Side-chain replacements in a minibinder for a bacterial YbjN domain protein

The target is a YbjN domain-containing protein from bacteria.

Target sequence: MNPALKAVRDYLESKGIKFEETAPNTIWFSLLVPTPETQGMPNRVVSCSIRIPQAIIQTLNFTVAVMAVELTDELFEHITSFFMRYQSTELKVGRIVVQPDGSILYHYCQFLGSGGNVDRFSVAAMITTAIIEISSIYKAKDDALRVLPKPTVSHFGLA

Starting binder sequence: MTEDELLDRMFEEALAWLREEVGPEENAPAPRTPLQHILLAVIGGVGEVTPDGELVVHDEERARRIFKRAARAYLRAQRRR

Folding the sequences together gives this model.
Amino acid sequence: MNPALKAVRDYLESKGIKFEETAPNTIWFSLLVPTPETQGMPNRVVSCSIRIPQAIIQTLNFTVAVMAVELTDELFEHITSFFMRYQSTELKVGRIVVQPDGSILYHYCQFLGSGGNVDRFSVAAMITTAIIEISSIYKAKDDALRVLPKPTVSHFGLA
Amino acid sequence: MTEDELLDRMFEEALAWLREEVGPEENAPAPRTPLQHILLAVIGGVGEVTPDGELVVHDEERARRIFKRAARAYLRAQRRR
């Protein structure tokens, strides 16, 4: 077993977090994450994976499927532009990926040390920071949708 | 069975899995399949878990539409040669 994945497994076990290892070099789990409205009470289930891709330079990849929304082409461009700006000022370690199918992901990646190792404290920091950053994404999405111009426009000259 | 009927069944099965596996307190199930992953992402946008461990889906028809779109893409990628 890769030492970095062992460190992740040990962390999840220490926190009582259930996980599955059905895919090679991958750990799947879920987290309960609070939204800002709940004053810290966890109310959202997010799907998580931590994996080490087969590559010459090995990295630990942490991906969270935060939510999926219905997108039109207009909404996709708006949401993508909003989160590109949002993450540059509001996220410290992760980044947001908006996919054309409406999936909104949180992604974090770090290089592995010699022998495929990872610092134990960086695993804990990765997951706890992700919970904080993901919690804010729910509010940011609502803000992004609130500022979207609504198409209640009459055609020019036809009003 | 049509593709649309298959996708509806997949949604119903994934949703039933999540409703049964979600429990009281901070108990979140681990997804075992890509369809379960897709459902969790969908629920993140339109649902929540109560303190009693019950799943509330605020707009099940919207959840179904989003799920079916993502699941269709997954199935077509799986059938690719």
């Amino acid at each position: 077993m890769n030492p970095a994945l062992k460190a992740v497994r040990d962390y999840l076990e220490s926190k009582g977090i259930k996980f599955e290892e059905t895919a090679p070099n991958t750990i799947w789990f879920s987290l309960l994450v609070p939204t800002p409205e709940t004053q810290g009470m966890p109310n959202r289930v997010v799907s998580c994976s931590i994996r080490i891709p087969q590559a010459i330079i090995q990295t630990l990849n942490f991906t969270v499927a935060v939510m999926a929304v219905e997108l039109t082409d207009e909404l996709f461009e708006h949401i993508t532009s909003f989160f590109m700006r949002y993450q540059s000022t509001e996220l410290k370690v992760g980044r947001i990926v908006v996919q054309p199918d409406g999936s909104i992901l949180y992604h974090y990646c770090q290089f592995l040390g010699s022998g495929g190792n990872v610092d134990r404290f960086s695993v804990a920091a990765m997951i706890t920071t992700a919970i904080i950053e993901i919690s804010s994404i729910y509010k940011a999405k609502d803000d992004a949708l609130r500022v979207l111009p609504k198409p209640t426009v009459s055609h020019f000259g036809l009003a | 069975m049509t593709e649309d009927e298959l996708l509806d069944r997949m949604f119903e099965e994934a949703l039933a899995w999540l409703r049964e596996e979600v429990g009281p307190e901070e108990n979140a199930p681990a997804p075992r399949t890509p369809l379960q992953h897709i459902l969790l992402a969908v629920i993140g946008g339109v649902g929540e878990v109560t303190p009693d461990g019950e799943l509330v889906v605020h707009d099940e028809e919207r959840a179904r539409r989003i799920f079916k779109r993502a699941a269709r893409a997954y199935l077509r990628a799986q059938r690719r040669r």

None of these binders has been made or assayed, and all structures and binding effects are predictions.

Given G47D, in the binder's first strand, the mutant is expected to fall short of the starting design in binding the target. Neither sequence settles into a reliable position on the target, so contacts cannot explain the difference. Aspartate adds a charge and restricts a backbone that glycine leaves flexible, and either change could be the cost. The starting sequence remains the working design.

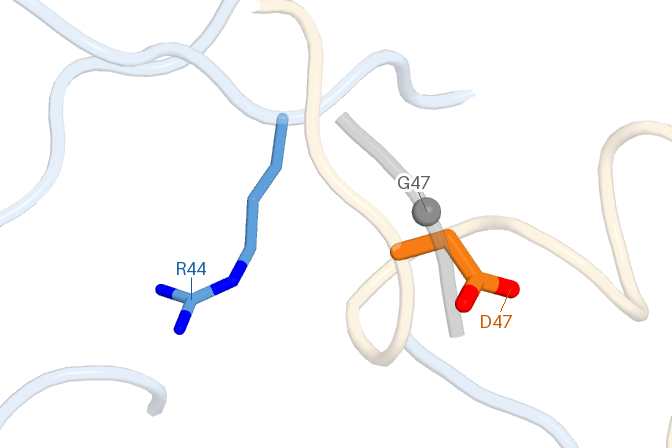
Close-up of G47D near target R44, with the old side chain in gray, the new one in orange and the target in blue. Throughout, dashed lines are the polar contacts of just the one model drawn; the text follows the consensus of the predictions, so the two can differ.

For the binder carrying E48R, the predicted association with the target is on par with that of the working design. The replacement reverses a charge on the same strand, yet the binder's placement is uncertain both before and after, and no interaction can be assigned to either side chain. E48 is retained.

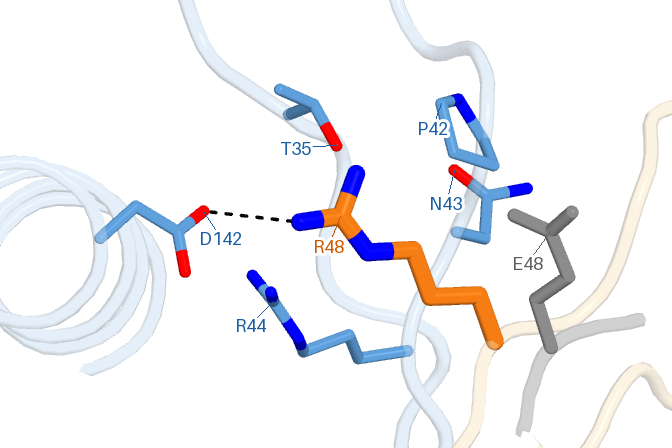
Close-up of E48R with target T35, P42, N43, R44 and D142.

The binder bearing A30Y is predicted to stick to the target less well than the working design. A methyl group in a binder loop becomes a large aromatic ring, which may be hard to accommodate. With no dependable model of either complex, this is conjecture. Alanine stays.

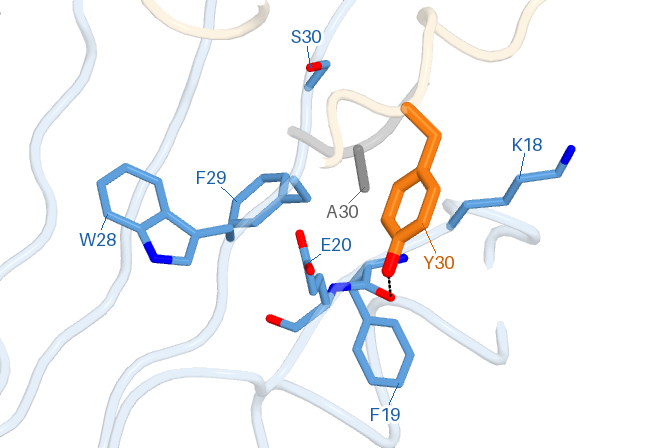
Close-up of A30Y with target K18, F19, E20, W28, F29 and S30.

With I66A, in the binder's third helix, the mutant is expected to bind more weakly than the working design. Both binding modes are again unresolved. Trimming isoleucine to alanine removes hydrophobic surface that could serve either the binder's own fold or an interface, and the replacement is dropped.

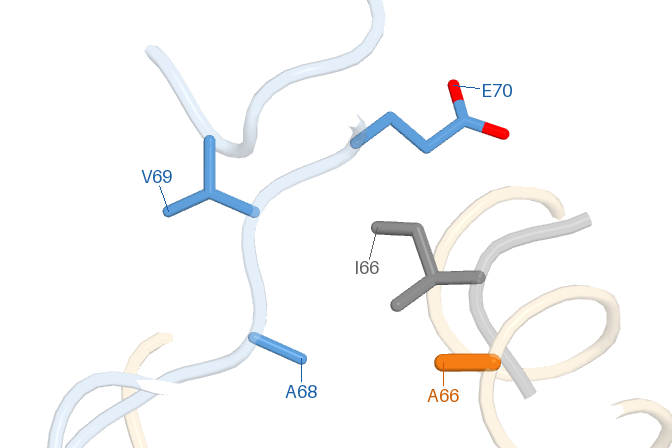
Close-up of I66A with target A68, V69 and E70.

For the binder carrying A41Q, in the second helix, the computed association is favored over that of the working design. Where the alanine version has no settled position, this mutant takes up a defined one. Binder Q41 lies against target A65, M67 and A68, forms a hydrogen bond with target S103, and makes a main-chain hydrogen bond with target A68. Glutamine plausibly suits this patch of target strands because its methylene groups can cover nonpolar surface while its amide reaches a polar partner. A41Q enters the working design.

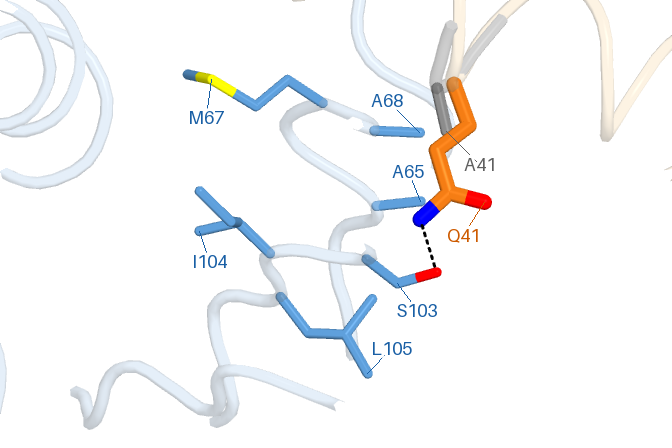
Close-up of A41Q with target A65, M67, A68, S103, I104 and L105.

The binder bearing I66W is predicted to hold the target less well than the working design. Binder I66 now rests against target A68, V69 and E70, next to the patch occupied by Q41, but with tryptophan the complex loses its defined arrangement. Since the smaller alanine also fares worse in the starting sequence, the position appears to call for a hydrophobic side chain of intermediate size. Isoleucine is kept.

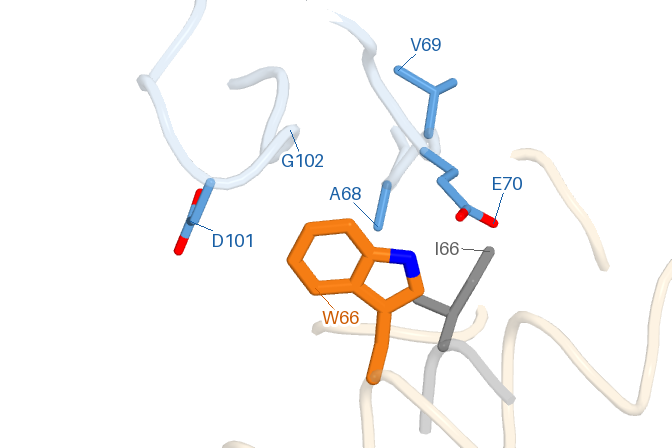
Close-up of I66W with target A68, V69, E70, D101 and G102.

Given P29Q, the mutant is expected to fall far short of the working design in binding. Binder P29, in a loop, forms a backbone hydrogen bond to target S30, whereas the glutamine mutant cannot be placed with confidence. Glutamine could in principle make the same bond through its own backbone, so the likelier loss is the proline ring, which may hold the loop in a suitable shape. Proline stays.

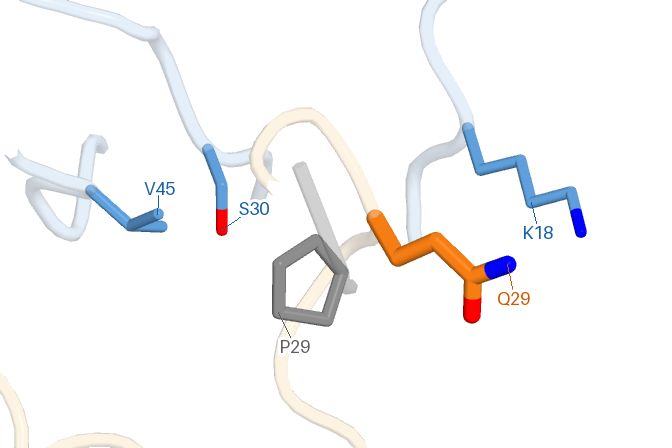
Close-up of P29Q with target K18, S30 and V45.

For the binder carrying R65E, the predicted association is strongly disfavored relative to the working design. From the third helix, binder R65 forms a salt bridge with target E70, and after the replacement no reliable binding mode remains. Reversing the charge would turn an attraction into a repulsion between carboxylates, which is a reasonable explanation for the loss. Arginine is retained.

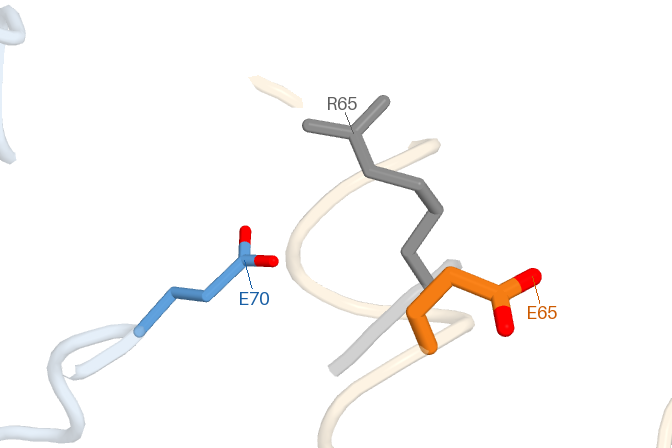
Close-up of R65E with target E70.

The binder bearing A28Y sticks to the target far worse than the working design, according to the prediction. Binder A28 sits against target S30 and L31, and the tyrosine version has no well-defined place on the target. The loop probably approaches this target strand too closely to leave room for an aromatic ring. Alanine is kept.

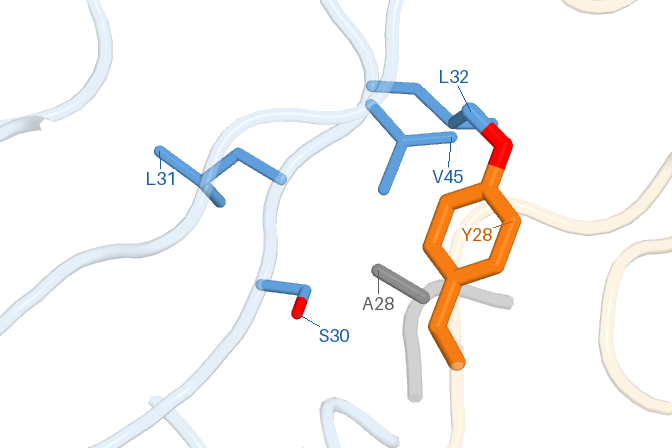
Close-up of A28Y with target S30, L31, L32 and V45.

With A30K, the mutant is expected to bind much more weakly than the working design. Binder A30 nestles against target K18 and F19, while the lysine mutant loses its settled position. A positive charge beside target K18 may be unwelcome, but uncharged tyrosine is also unfavorable here in the starting sequence, so excess size is the simpler reading of both results. A30 remains.

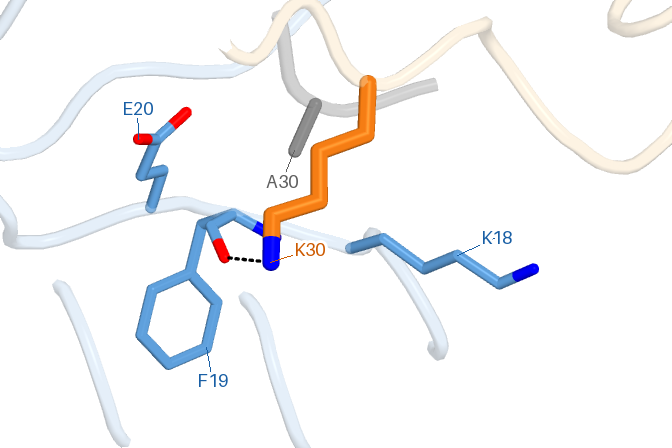
Close-up of A30K with target K18, F19 and E20.

For the binder carrying P31S, the computed association is heavily disfavored relative to the working design. The ring of binder P31 lies against target F29, a common type of contact between proline and an aromatic residue. With serine, the binder's placement becomes uncertain. A small polar side chain offers less nonpolar surface and frees the backbone, and both effects may contribute. Proline is retained.

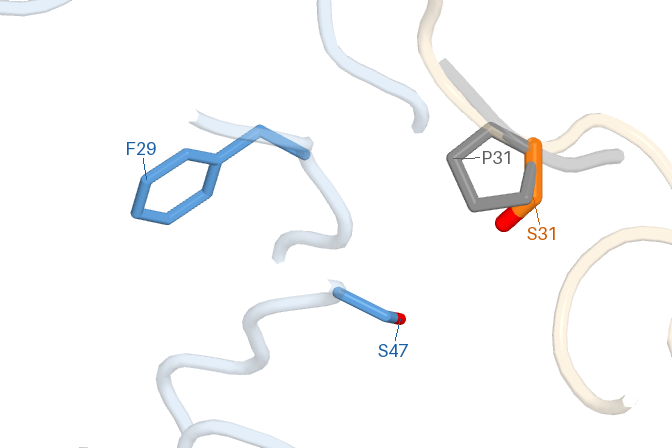
Close-up of P31S with target F29 and S47.

The binder bearing V49S is predicted to stick far less well than the working design. Binder V49, in the first strand, touches target N43 and shares a main-chain hydrogen bond with it, whereas the serine mutant yields no trustworthy complex. The branched side chain of valine favors an extended backbone and can shield a hydrogen bond from water, and serine presumably does both less well. Valine stays.

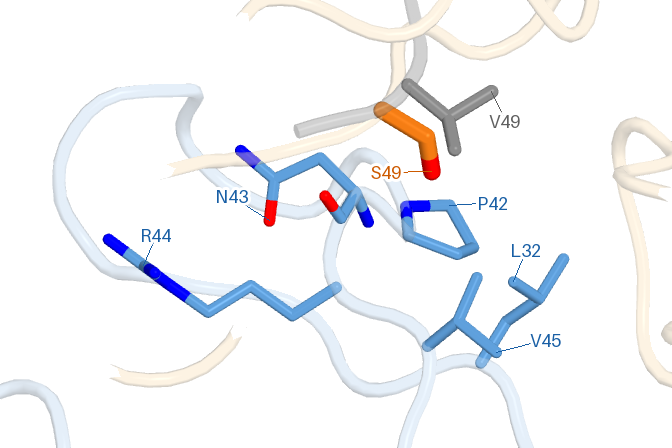
Close-up of V49S with target L32, P42, N43, R44 and V45.

Given V22L, the mutant is expected to surpass the working design in binding by a wide margin. Binder V22, in a loop, only grazes target V45, and leucine makes no persistent contact with the target at all. Elsewhere, binder G44 gains a backbone hydrogen bond to target Y138, and binder E48 no longer lies against target N43. These small shifts do not readily account for so large a gain. Leucine may act indirectly, perhaps by improving the binder's internal packing. V22L joins A41Q in the working design.

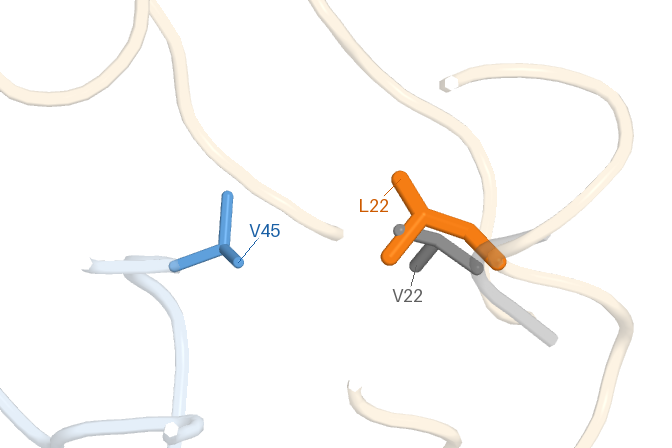
Close-up of V22L with target V45.

For the binder carrying A70L, in the third helix, the predicted association is favored over that of the working design. Alanine has no lasting contact with the target, but the longer leucine reaches target D101. Binder R69 also gains a hydrogen bond to the backbone of target V69, and in the second helix binder P34 and H37 come to rest against target W28 and S47, respectively. Leucine offers nothing to the charge of an aspartate, so the benefit more likely comes from filling space and seating the binder more closely. A70L is carried forward.

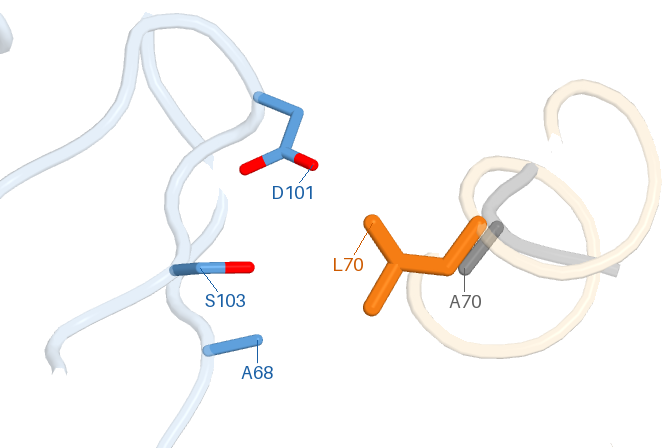
Close-up of A70L with target A68, D101 and S103.

The binder bearing G47P is predicted to hold the target far less well than the working design. Binder G47 brushes target N43 and R44, and proline makes similarly faint contact with target P42, N43 and V45. The larger changes lie elsewhere. Binder A30 loses target E20, binder P31 loses target F29, and binder G44 loses its backbone hydrogen bond to target R44. A new hydrogen bond from binder E26 to the backbone of target N43, and a contact between binder P29 and target V45, apparently do not compensate. As aspartate is also unfavorable here in the starting sequence, the position may depend on the small size or conformational freedom of glycine, which is kept.

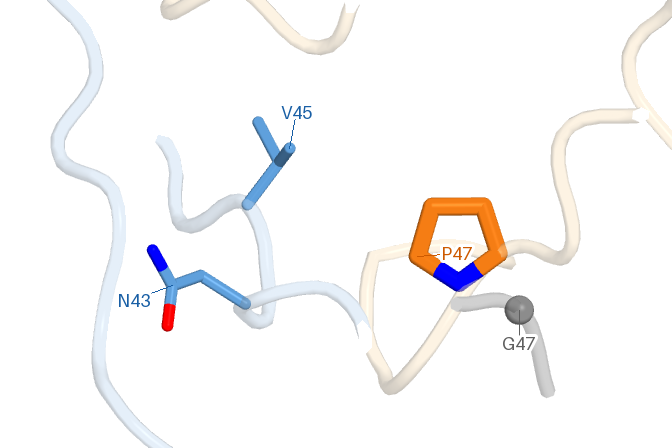
Close-up of G47P with target N43 and V45.

Given R32I, the mutant is expected to fall short of the working design in binding. Both side chains lie against target E20 from the binder's loop, but the mutant loses the contacts of binder P34 with target W28 and binder H37 with target S47, along with the hydrogen bond from binder E48 to target N43. Although no salt bridge is seen, arginine may be the better neighbor for an acidic residue, and branched isoleucine may disturb the approach to the second helix. R32 remains.

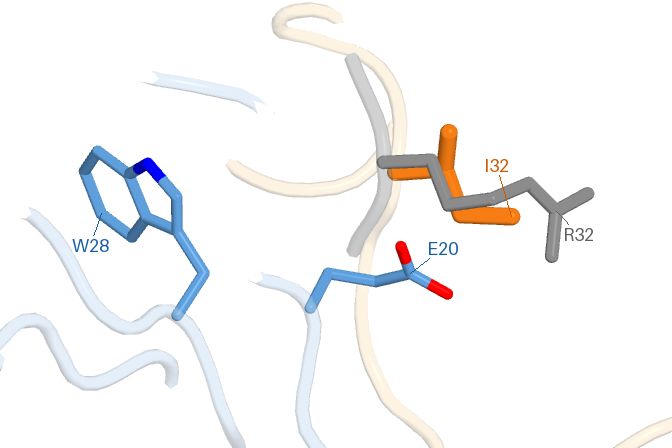
Close-up of R32I with target E20 and W28.

For the binder carrying G44A, in the second helix, the computed association is on par with that of the working design. Binder G44 makes backbone hydrogen bonds to target R44 and Y138, and alanine keeps only the bond to R44. Binder E48 also loses its hydrogen bond to target N43 and its contact and salt bridge with target R44. Either these interactions contribute little, or alanine's preference for a helix offsets their loss. With no gain, glycine is retained.

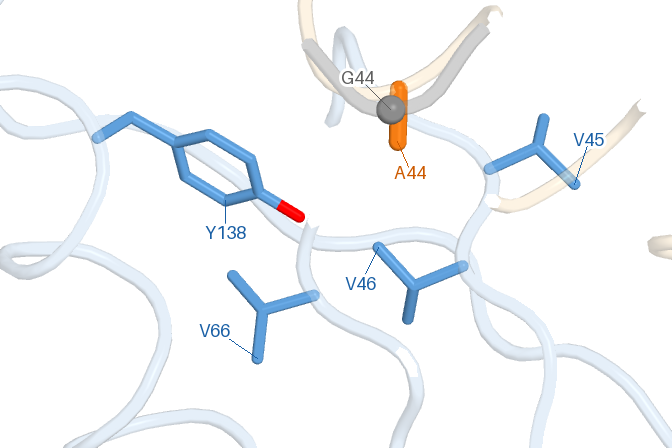
Close-up of G44A with target V45, V46, V66 and Y138.

The best design overall is V22L/A41Q/A70L. It has a confidently modelled interface and is predicted to bind far better than the starting sequence.

Final binder sequence: MTEDELLDRMFEEALAWLREELGPEENAPAPRTPLQHILLQVIGGVGEVTPDGELVVHDEERARRIFKRLARAYLRAQRRR

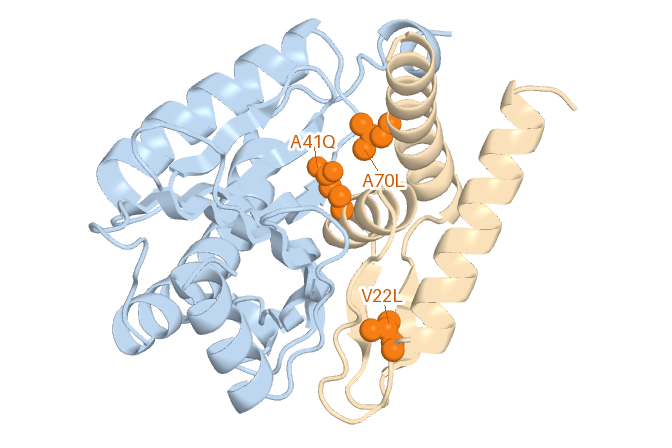
The whole final complex, with the target in pale blue, the binder in pale orange and the side chains that differ from the start as orange spheres.

The predictions favor a binder that meets this target with a compact loop, two helices and a short strand. Along target K18 to E20 and F29 to L31, the loop does best with alanine at binder positions 28 and 30, proline at 29 and 31, and arginine at 32. From the second helix, glutamine at 41 supplies both nonpolar contact and hydrogen bonding near target M67, A68 and S103, while binder P34, H37 and L40 cover target W28, V45 and S47. The third helix is best served by a positive charge at 65 facing target E70, a medium-sized hydrophobic residue at 66 against target A68 to E70, and leucine at 70 reaching target D101. Beside target N43, the strand favors glycine at 47 and valine at 49. Leucine is preferred to valine at 22, although it makes no steady contact with the target.

Binder position 44 accepts glycine or alanine, and the salt bridge from binder E48 appears dispensable. The predictions argue against enlarging the loop's alanines or replacing its prolines, and against isoleucine at 32, aspartate or proline at 47, serine at 49, a negative charge at 65, and a very small or very bulky side chain at 66.